# Mutational analysis of a nanobody designed against the toxin RelE

The target is the addiction module toxin RelE, from Bacteria candidate phyla.

Target sequence: MTISYTKNFIKQSKKLDSKQRAKLISRIELYSDKPVSPLLRDHALKGKYKNYRSIDISGDMRALYLLSKNEAIFDIVGTHSQLYG

Starting nanobody (VHH), numbered sequentially: QVQLVETGGGLVQPGGSLRLSCAASGFILGNYSMGWARQVPGKGLEWVSRISIIGFIDYQDSVKGRFTISRDNAKSTVYLQMNSLKPEDTAVYYCAKTVGPTVESVLLWGQGTQVTVSS

Computed backbone of the complex, before any changes:
Amino acid sequence: MTISYTKNFIKQSKKLDSKQRAKLISRIELYSDKPVSPLLRDHALKGKYKNYRSIDISGDMRALYLLSKNEAIFDIVGTHSQLYG
Amino acid sequence: QVQLVETGGGLVQPGGSLRLSCAASGFILGNYSMGWARQVPGKGLEWVSRISIIGFIDYQDSVKGRFTISRDNAKSTVYLQMNSLKPEDTAVYYCAKTVGPTVESVLLWGQGTQVTVSS
Repeated sequence: MTISYTKNFIKQSKKLDSKQRAKLISRIELYSDKPVSPLLRDHALKGKYKNYRSIDISGDMRALYLLSKNEAIFDIVGTHSQLYG
Repeated sequence: QVQLVETGGGLVQPGGSLRLSCAASGFILGNYSMGWARQVPGKGLEWVSRISIIGFIDYQDSVKGRFTISRDNAKSTVYLQMNSLKPEDTAVYYCAKTVGPTVESVLLWGQGTQVTVSS
């Protein structure tokens, strides 16, 4: 399965401070190696982000991605207020 | 078969340049963070540079401005361009597939390639 990143994801990642970005990188690395890890709390979303899946980064910060048969496309990263506010 | 194979090491004079290549096989290179570490004679293994799964790069302070890590996912290859080489850069250089910031987080090491900087 290929993991890829949209331009929006990269743009949002650059806005994170260095600690948040390091945690983001660590969690995507964990997703790549052990996607079933309970630390990720990987789950499908409903409502506003219908068709997205979510993994936990830190605190209330999440990374949202689209999953197909052969590809995971990371598209959005943000805190709960950034995602729903 | 999953492996990393380094090439491009050798003997070079101070101030010279070398380009190391790391050919990956058996996995999708772009799904992992990759890096270069080195074993300096008489010292432990130390990180030189890393390129994260999302493309962010860091360098050991002693090599910043002289070394450049890059990755070509289509060719499944990681590179380390080493310029302005110094005798203290003499080491065995290892390519690494990793899931974290420490050598303990490495999933796979290459066989190593010797770099010797000497007059």

All structures, and every gain, loss or retention of binding, are computed rather than measured.

1. The first mutation is I54→L in the nanobody's CDR2, where isoleucine rests against target Y5 and I25. It is predicted to boost binding, and the variant becomes the working design. Leucine keeps both partners and reaches target F9, I10 and L24, while binder Y32 gains a hydrogen bond to target D33. Branching farther from the backbone probably suits this hydrophobic patch.

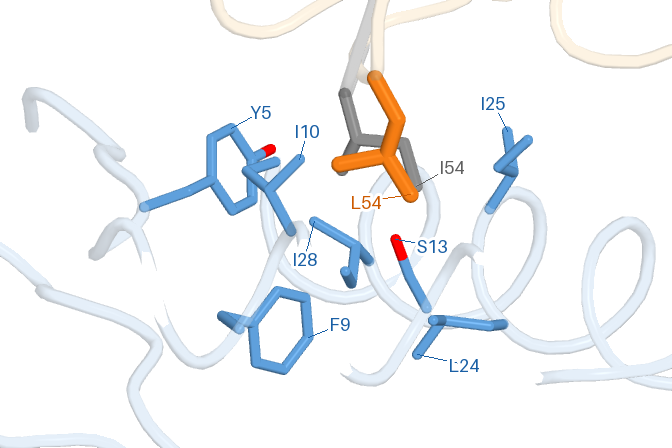
I54→L near target Y5, F9, L24 and I25, with the old side chain gray, the new one orange and target residues blue. Each close-up shows one of several predicted models, with close polar atoms joined by dashes; the text counts only contacts that most of the models share.

2. L29→F enlarges a CDR1 residue with no lasting target contact. Predicted binding is essentially unchanged, and leucine stays. Phenylalanine does not engage RelE either, and the hydrogen bonds from binder Y32 and the binder S33 backbone lapse at little apparent cost.

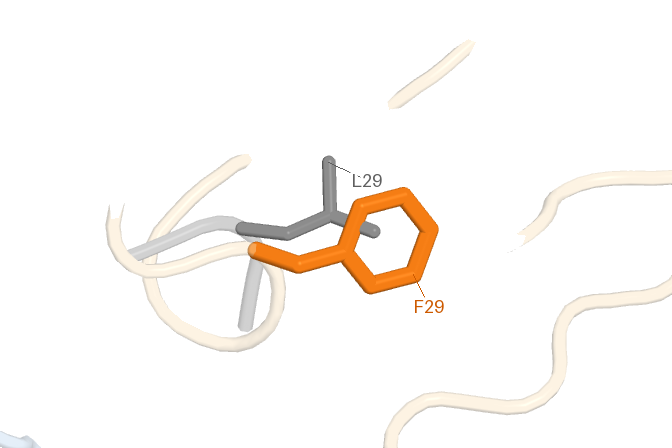
L29→F, with no target residue near enough to be drawn.

3. In CDR1, S33→Y replaces a serine that hydrogen-bonds to target E29 through both side chain and backbone. The variant is a far poorer predicted binder and is dropped. It cannot be placed reliably on RelE, perhaps because a ring does not fit where a small hydroxyl met the carboxylate.

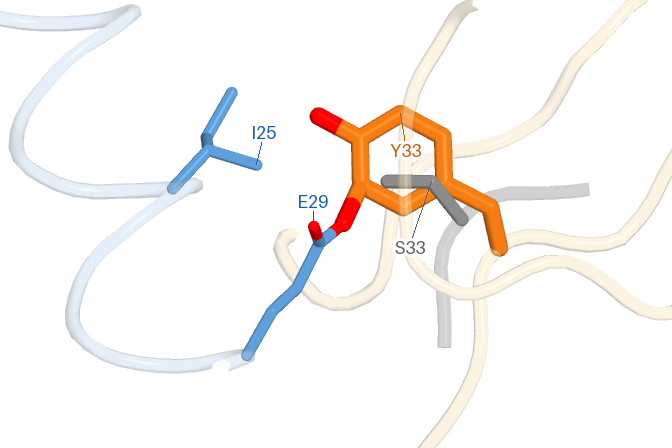
S33→Y beside target I25 and E29.

4. P101→S alters a CDR3 proline that has no consistent partner on RelE. Predicted binding holds level, and the working design is unchanged. Serine finds no partner either, and although binder S52 loses its contact with target I25, the proline ring seems dispensable.

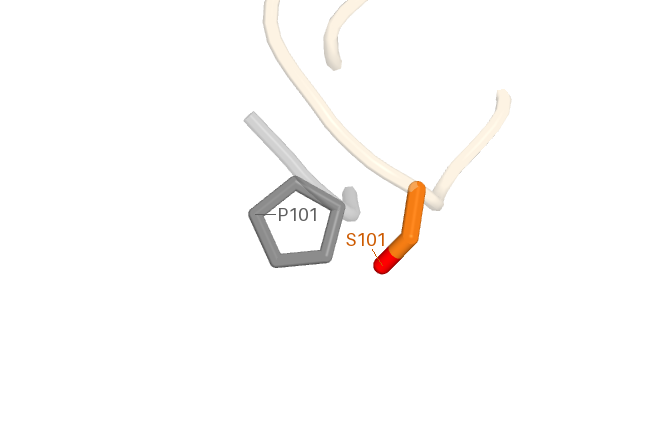
P101→S, with no target residue within drawing distance.

5. This round combines Y32→W in CDR1 with V106→A in CDR3. The tyrosine hydrogen-bonds to target D33, whereas the valine makes no regular contact. The pair is predicted to boost binding and is carried forward. Tryptophan trades the hydrogen bond for packing against target E29 and D33, and alanine stays off the interface. The broader ring may help, but the two contributions cannot be separated.

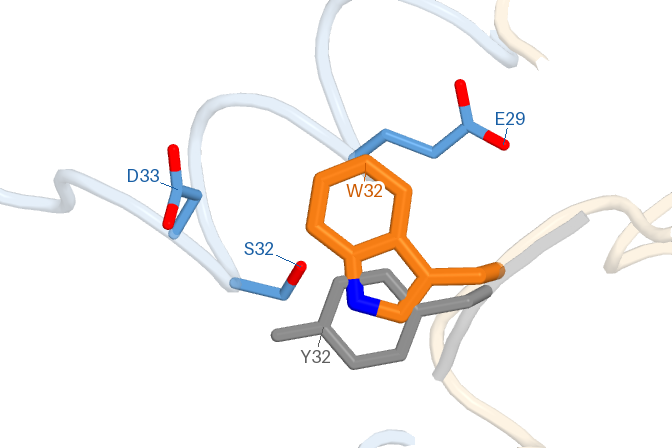
Y32→W with target E29, S32 and D33.

6. N31→T and F56→V are made together. Binder N31, in CDR1, hydrogen-bonds to the backbone of target M1 and I3 and lies against target I3 and S32. Binder F56, in CDR2, covers target K14 and R21. Predicted binding diminishes sharply, and neither mutation is kept. No dependable complex emerges, which could reflect lost backbone bonds, lost aromatic packing or both.

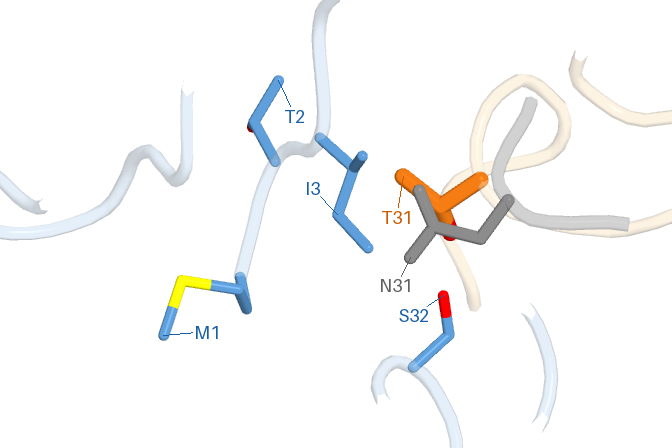
N31→T with target M1, T2, I3 and S32.

7. N31→L changes the same backbone-bonding asparagine, while S52→G removes a CDR2 side chain lying against target I25. The result is a much poorer predicted binder and is discarded. Its position on RelE is uncertain. Leucine cannot reproduce the amide's hydrogen bonds and glycine may loosen the loop, so either could be responsible.

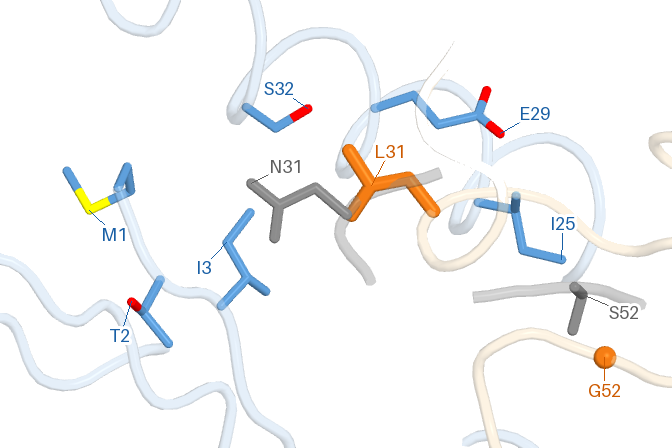
N31→L and S52→G with target M1, I3, I25 and E29.

8. G30→S adds a side chain at a CDR1 position without a stable target contact. It is predicted to diminish binding, so the working design keeps glycine. Serine forms no stable contact either, leaving the decline unexplained by the interface.

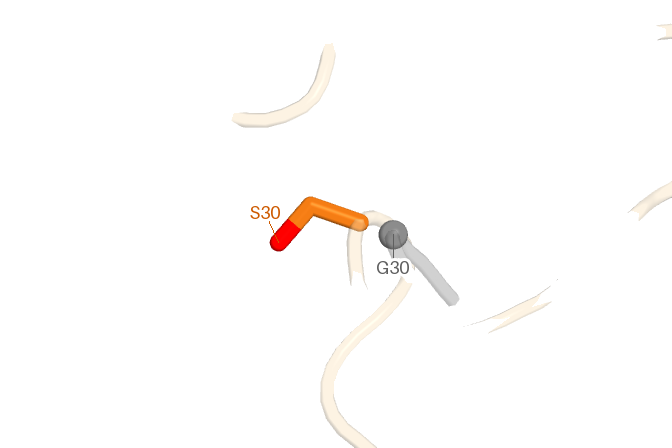
G30→S, with no target residue close enough to appear.

9. Two CDR2 mutations, L54→P and F56→S, replace the leucine on target Y5, F9, I10, L24 and I25 and the phenylalanine on target K14 and R21. Together they greatly diminish predicted binding and are rejected. The variant has no convincing binding mode. Both remove nonpolar surface, and proline may also distort the loop.

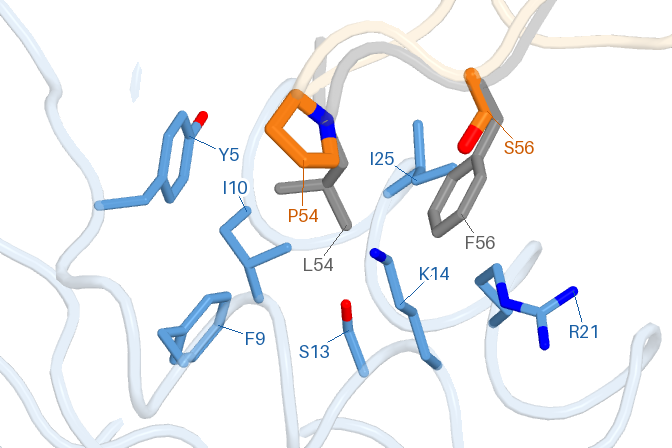
L54→P and F56→S, overlaid on the earlier design's pose, near target Y5, F9, K14 and R21.

10. N31→W alone replaces the asparagine bonded to the backbone of target M1 and I3. This is a far poorer predicted binder, and asparagine stays. The complex is again poorly defined. Since every replacement tried here accompanies a large loss, a compact amide appears to suit the target's exposed backbone.

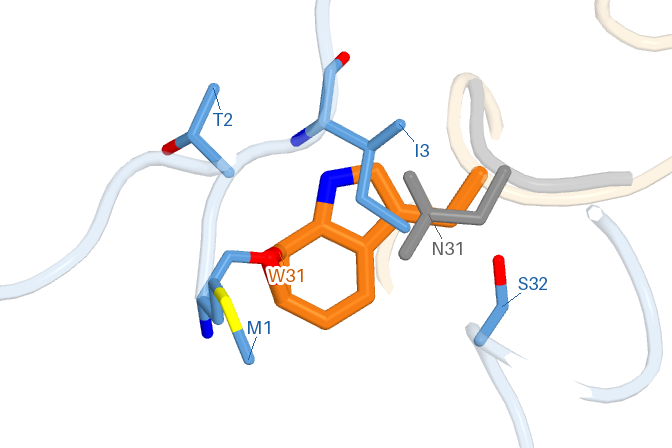
N31→W beside target M1, T2, I3 and S32.

11. W32→Y reverts the tryptophan lying on target E29 and D33, and T102→D adds a charge at a CDR3 position with no persistent contact. Predicted binding is about the same, so neither is adopted. Tyrosine recovers its hydrogen bond to target D33, and aspartate remains unpaired. Either ring may therefore serve, which leaves the source of the gain in round 5 open.

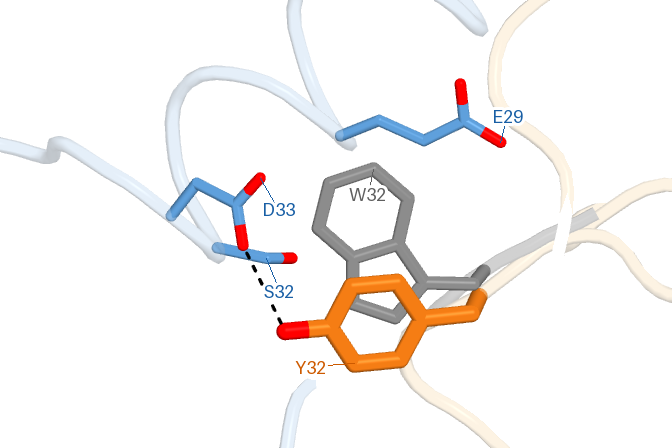
W32→Y with target E29, S32 and D33.

12. L54→I returns to the starting residue where leucine touches target Y5, F9, I10, L24 and I25. The reversion is predicted to diminish binding and is not retained. Isoleucine reaches only target Y5 and I25, supporting the idea that shape matters here as well as hydrophobicity.

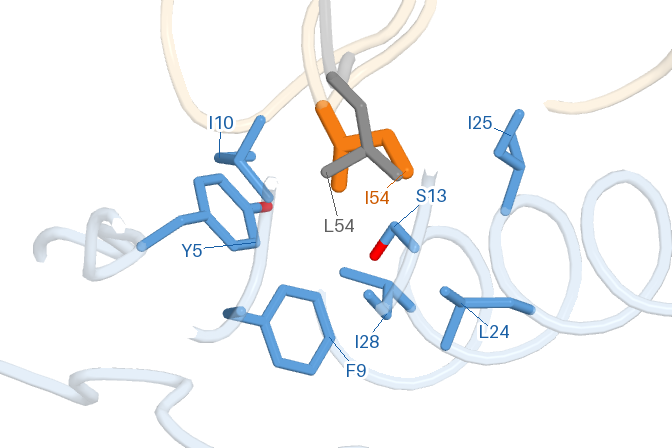
L54→I among target Y5, F9, I10, L24 and I25.

13. G30→S is now paired with I53→V in CDR2. The glycine has no regular partner, while the isoleucine contacts target Y5, I25, I28 and E29. The variant is a better predicted binder and becomes the working design. Serine grazes target T2 and I3, and valine retains only target I28. Binder L54 also reaches target I28, and binder S33 settles against target E29. Only the valine distinguishes this variant from that of round 8, so it appears to help in this setting, perhaps by letting its neighbors sit closer.

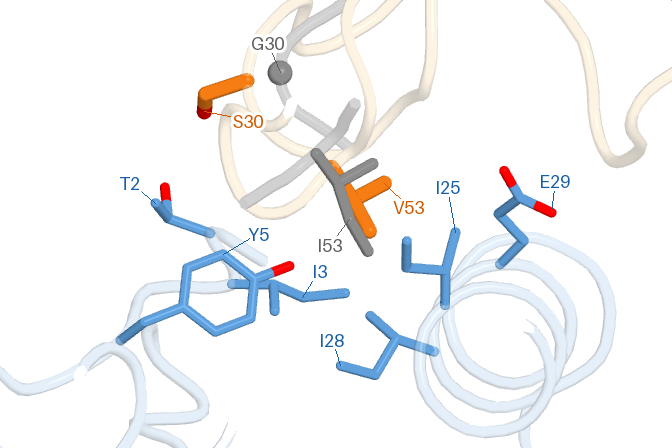
I53→V and G30→S with target T2, I3, I25, I28 and E29.

14. L54→Q puts an amide where leucine meets target Y5, F9, L24, I25 and I28. Predicted binding falls steeply, and leucine is retained. No reliable arrangement of the two proteins is found, plausibly because burying a polar group in this patch is costly.

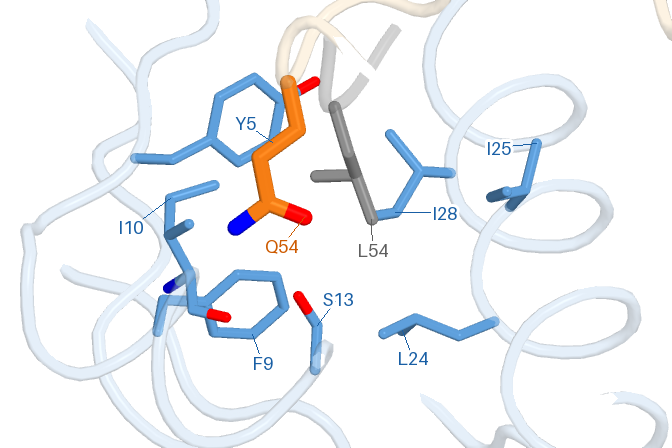
L54→Q, superimposed on the earlier design's pose, with target Y5, F9, L24, I25 and I28.

15. V53→A shortens the valine on target I28, and T98→K lengthens a CDR3 residue that brushes target E29. The pair is predicted to diminish binding severely and is set aside. Alanine only skims target Y5 and E29, and lysine skims target S26 and E29 without forming a salt bridge. Binder N31 and W32 also lose contacts with target S32. Alanine may be too small, though the lysine could equally be at fault.

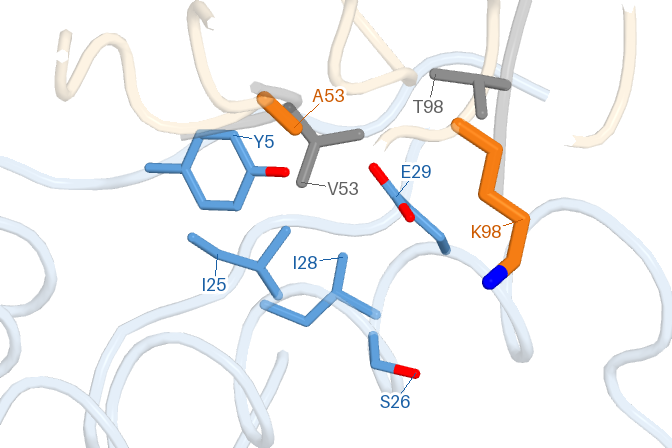
V53→A and T98→K near target Y5, S26, I28 and E29.

16. W32→H and S52→W replace the tryptophan now lying on target S32 and D33 and the serine beside target I25. A much poorer predicted binder results, and the working design stands. Histidine hydrogen-bonds to target E29, and the new tryptophan contacts target I25, which binder L54 no longer touches. Crowding at binder position 52 and reduced packing at 32 are both possible causes.

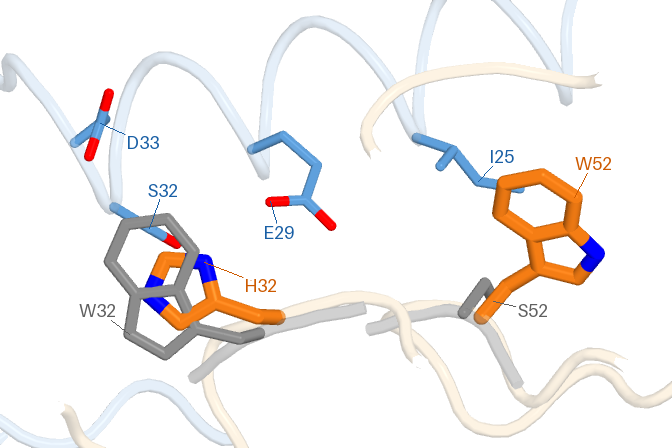
W32→H and S52→W with target I25, E29, S32 and D33.

17. L54→I is repeated, now beside binder V53, with leucine contacting target Y5, F9, L24, I25 and I28. It again diminishes predicted binding and is dropped. Contacts shrink to target Y5 and I25, suggesting that leucine's reach matters with either neighbor.

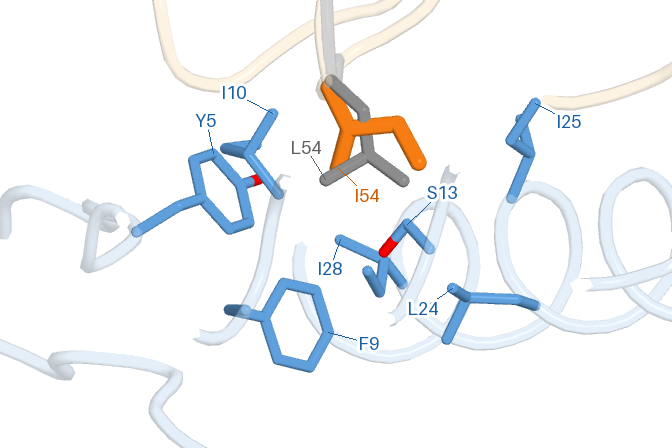
L54→I with target Y5, F9, L24, I25 and I28.

18. In CDR3, G100→N replaces a glycine in marginal contact with target E29. The mutation is predicted to diminish binding greatly, so glycine remains. Asparagine makes the same faint contact, which does not account for the loss. The loop may need a backbone conformation that favors glycine.

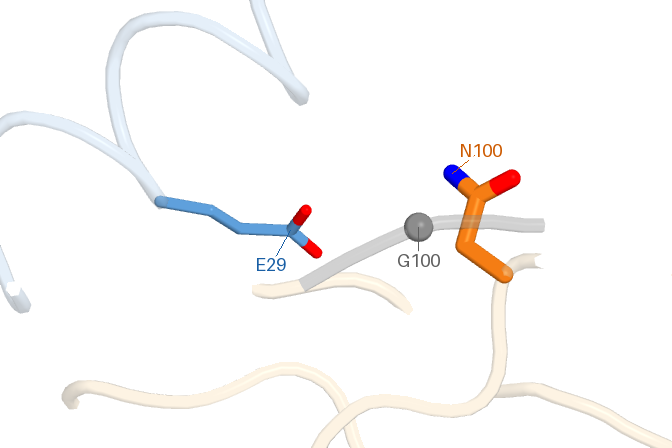
G100→N beside target E29.

19. S52→A removes the hydroxyl from the CDR2 serine lying against target I25. This is predicted to boost binding greatly and is adopted. Alanine keeps that contact, binder R50 gains a salt bridge with target E29, and binder V53 picks up target I25 and E29. Meanwhile binder I28 leaves target M1, and binder L54 leaves target I25 and I28. A methyl group probably suits the nonpolar target I25 better and may let CDR2 shift enough for the charges to pair.

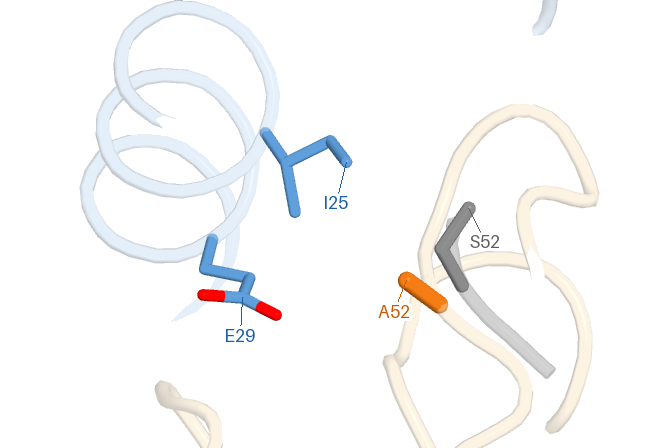
S52→A with target I25 and E29.

The best design overall comes from round 19 and carries G30→S, Y32→W, S52→A, I53→V, I54→L and V106→A. It is a far better predicted binder than the starting nanobody, and its interface is modelled with confidence.

Final sequence: QVQLVETGGGLVQPGGSLRLSCAASGFILSNWSMGWARQVPGKGLEWVSRIAVLGFIDYQDSVKGRFTISRDNAKSTVYLQMNSLKPEDTAVYYCAKTVGPTVESALLWGQGTQVTVSS

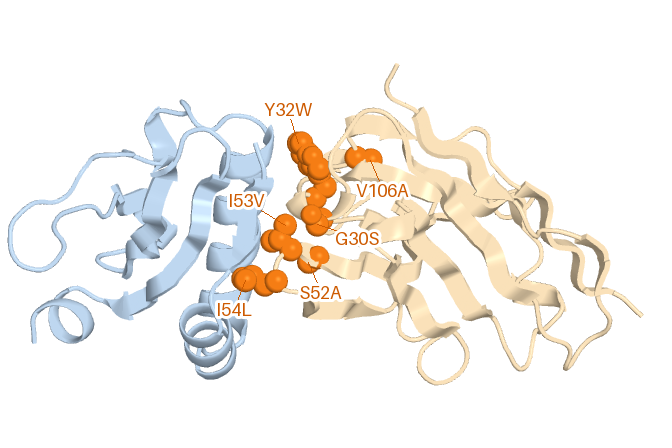
The final complex, with RelE pale blue, the nanobody pale orange and side chains that differ from the start as orange spheres.

The predictions favor a closely fitted, nonpolar CDR2 surface: alanine at 52 against target I25, valine at 53 against target I25, I28 and E29, and leucine at 54 against target Y5, F9 and L24. Binder F56 extends this surface over target S13, K14, R21 and I25, although it was never changed alone.

They also favor precise polar contacts alongside: asparagine at 31 for the backbone of target M1 and I3, and binder S33, R50 and the G100 backbone around target E29, with binder V99 packed beside them. Tryptophan, or apparently tyrosine, at binder position 32 suits target D33. The changes to avoid are bulk at binder positions 31 and 33, glutamine or isoleucine at 54, and asparagine at 100. Glycine or tryptophan at 52, alanine at 53, proline at 54 and smaller residues at 56 also look unfavorable, but only on the evidence of paired mutations.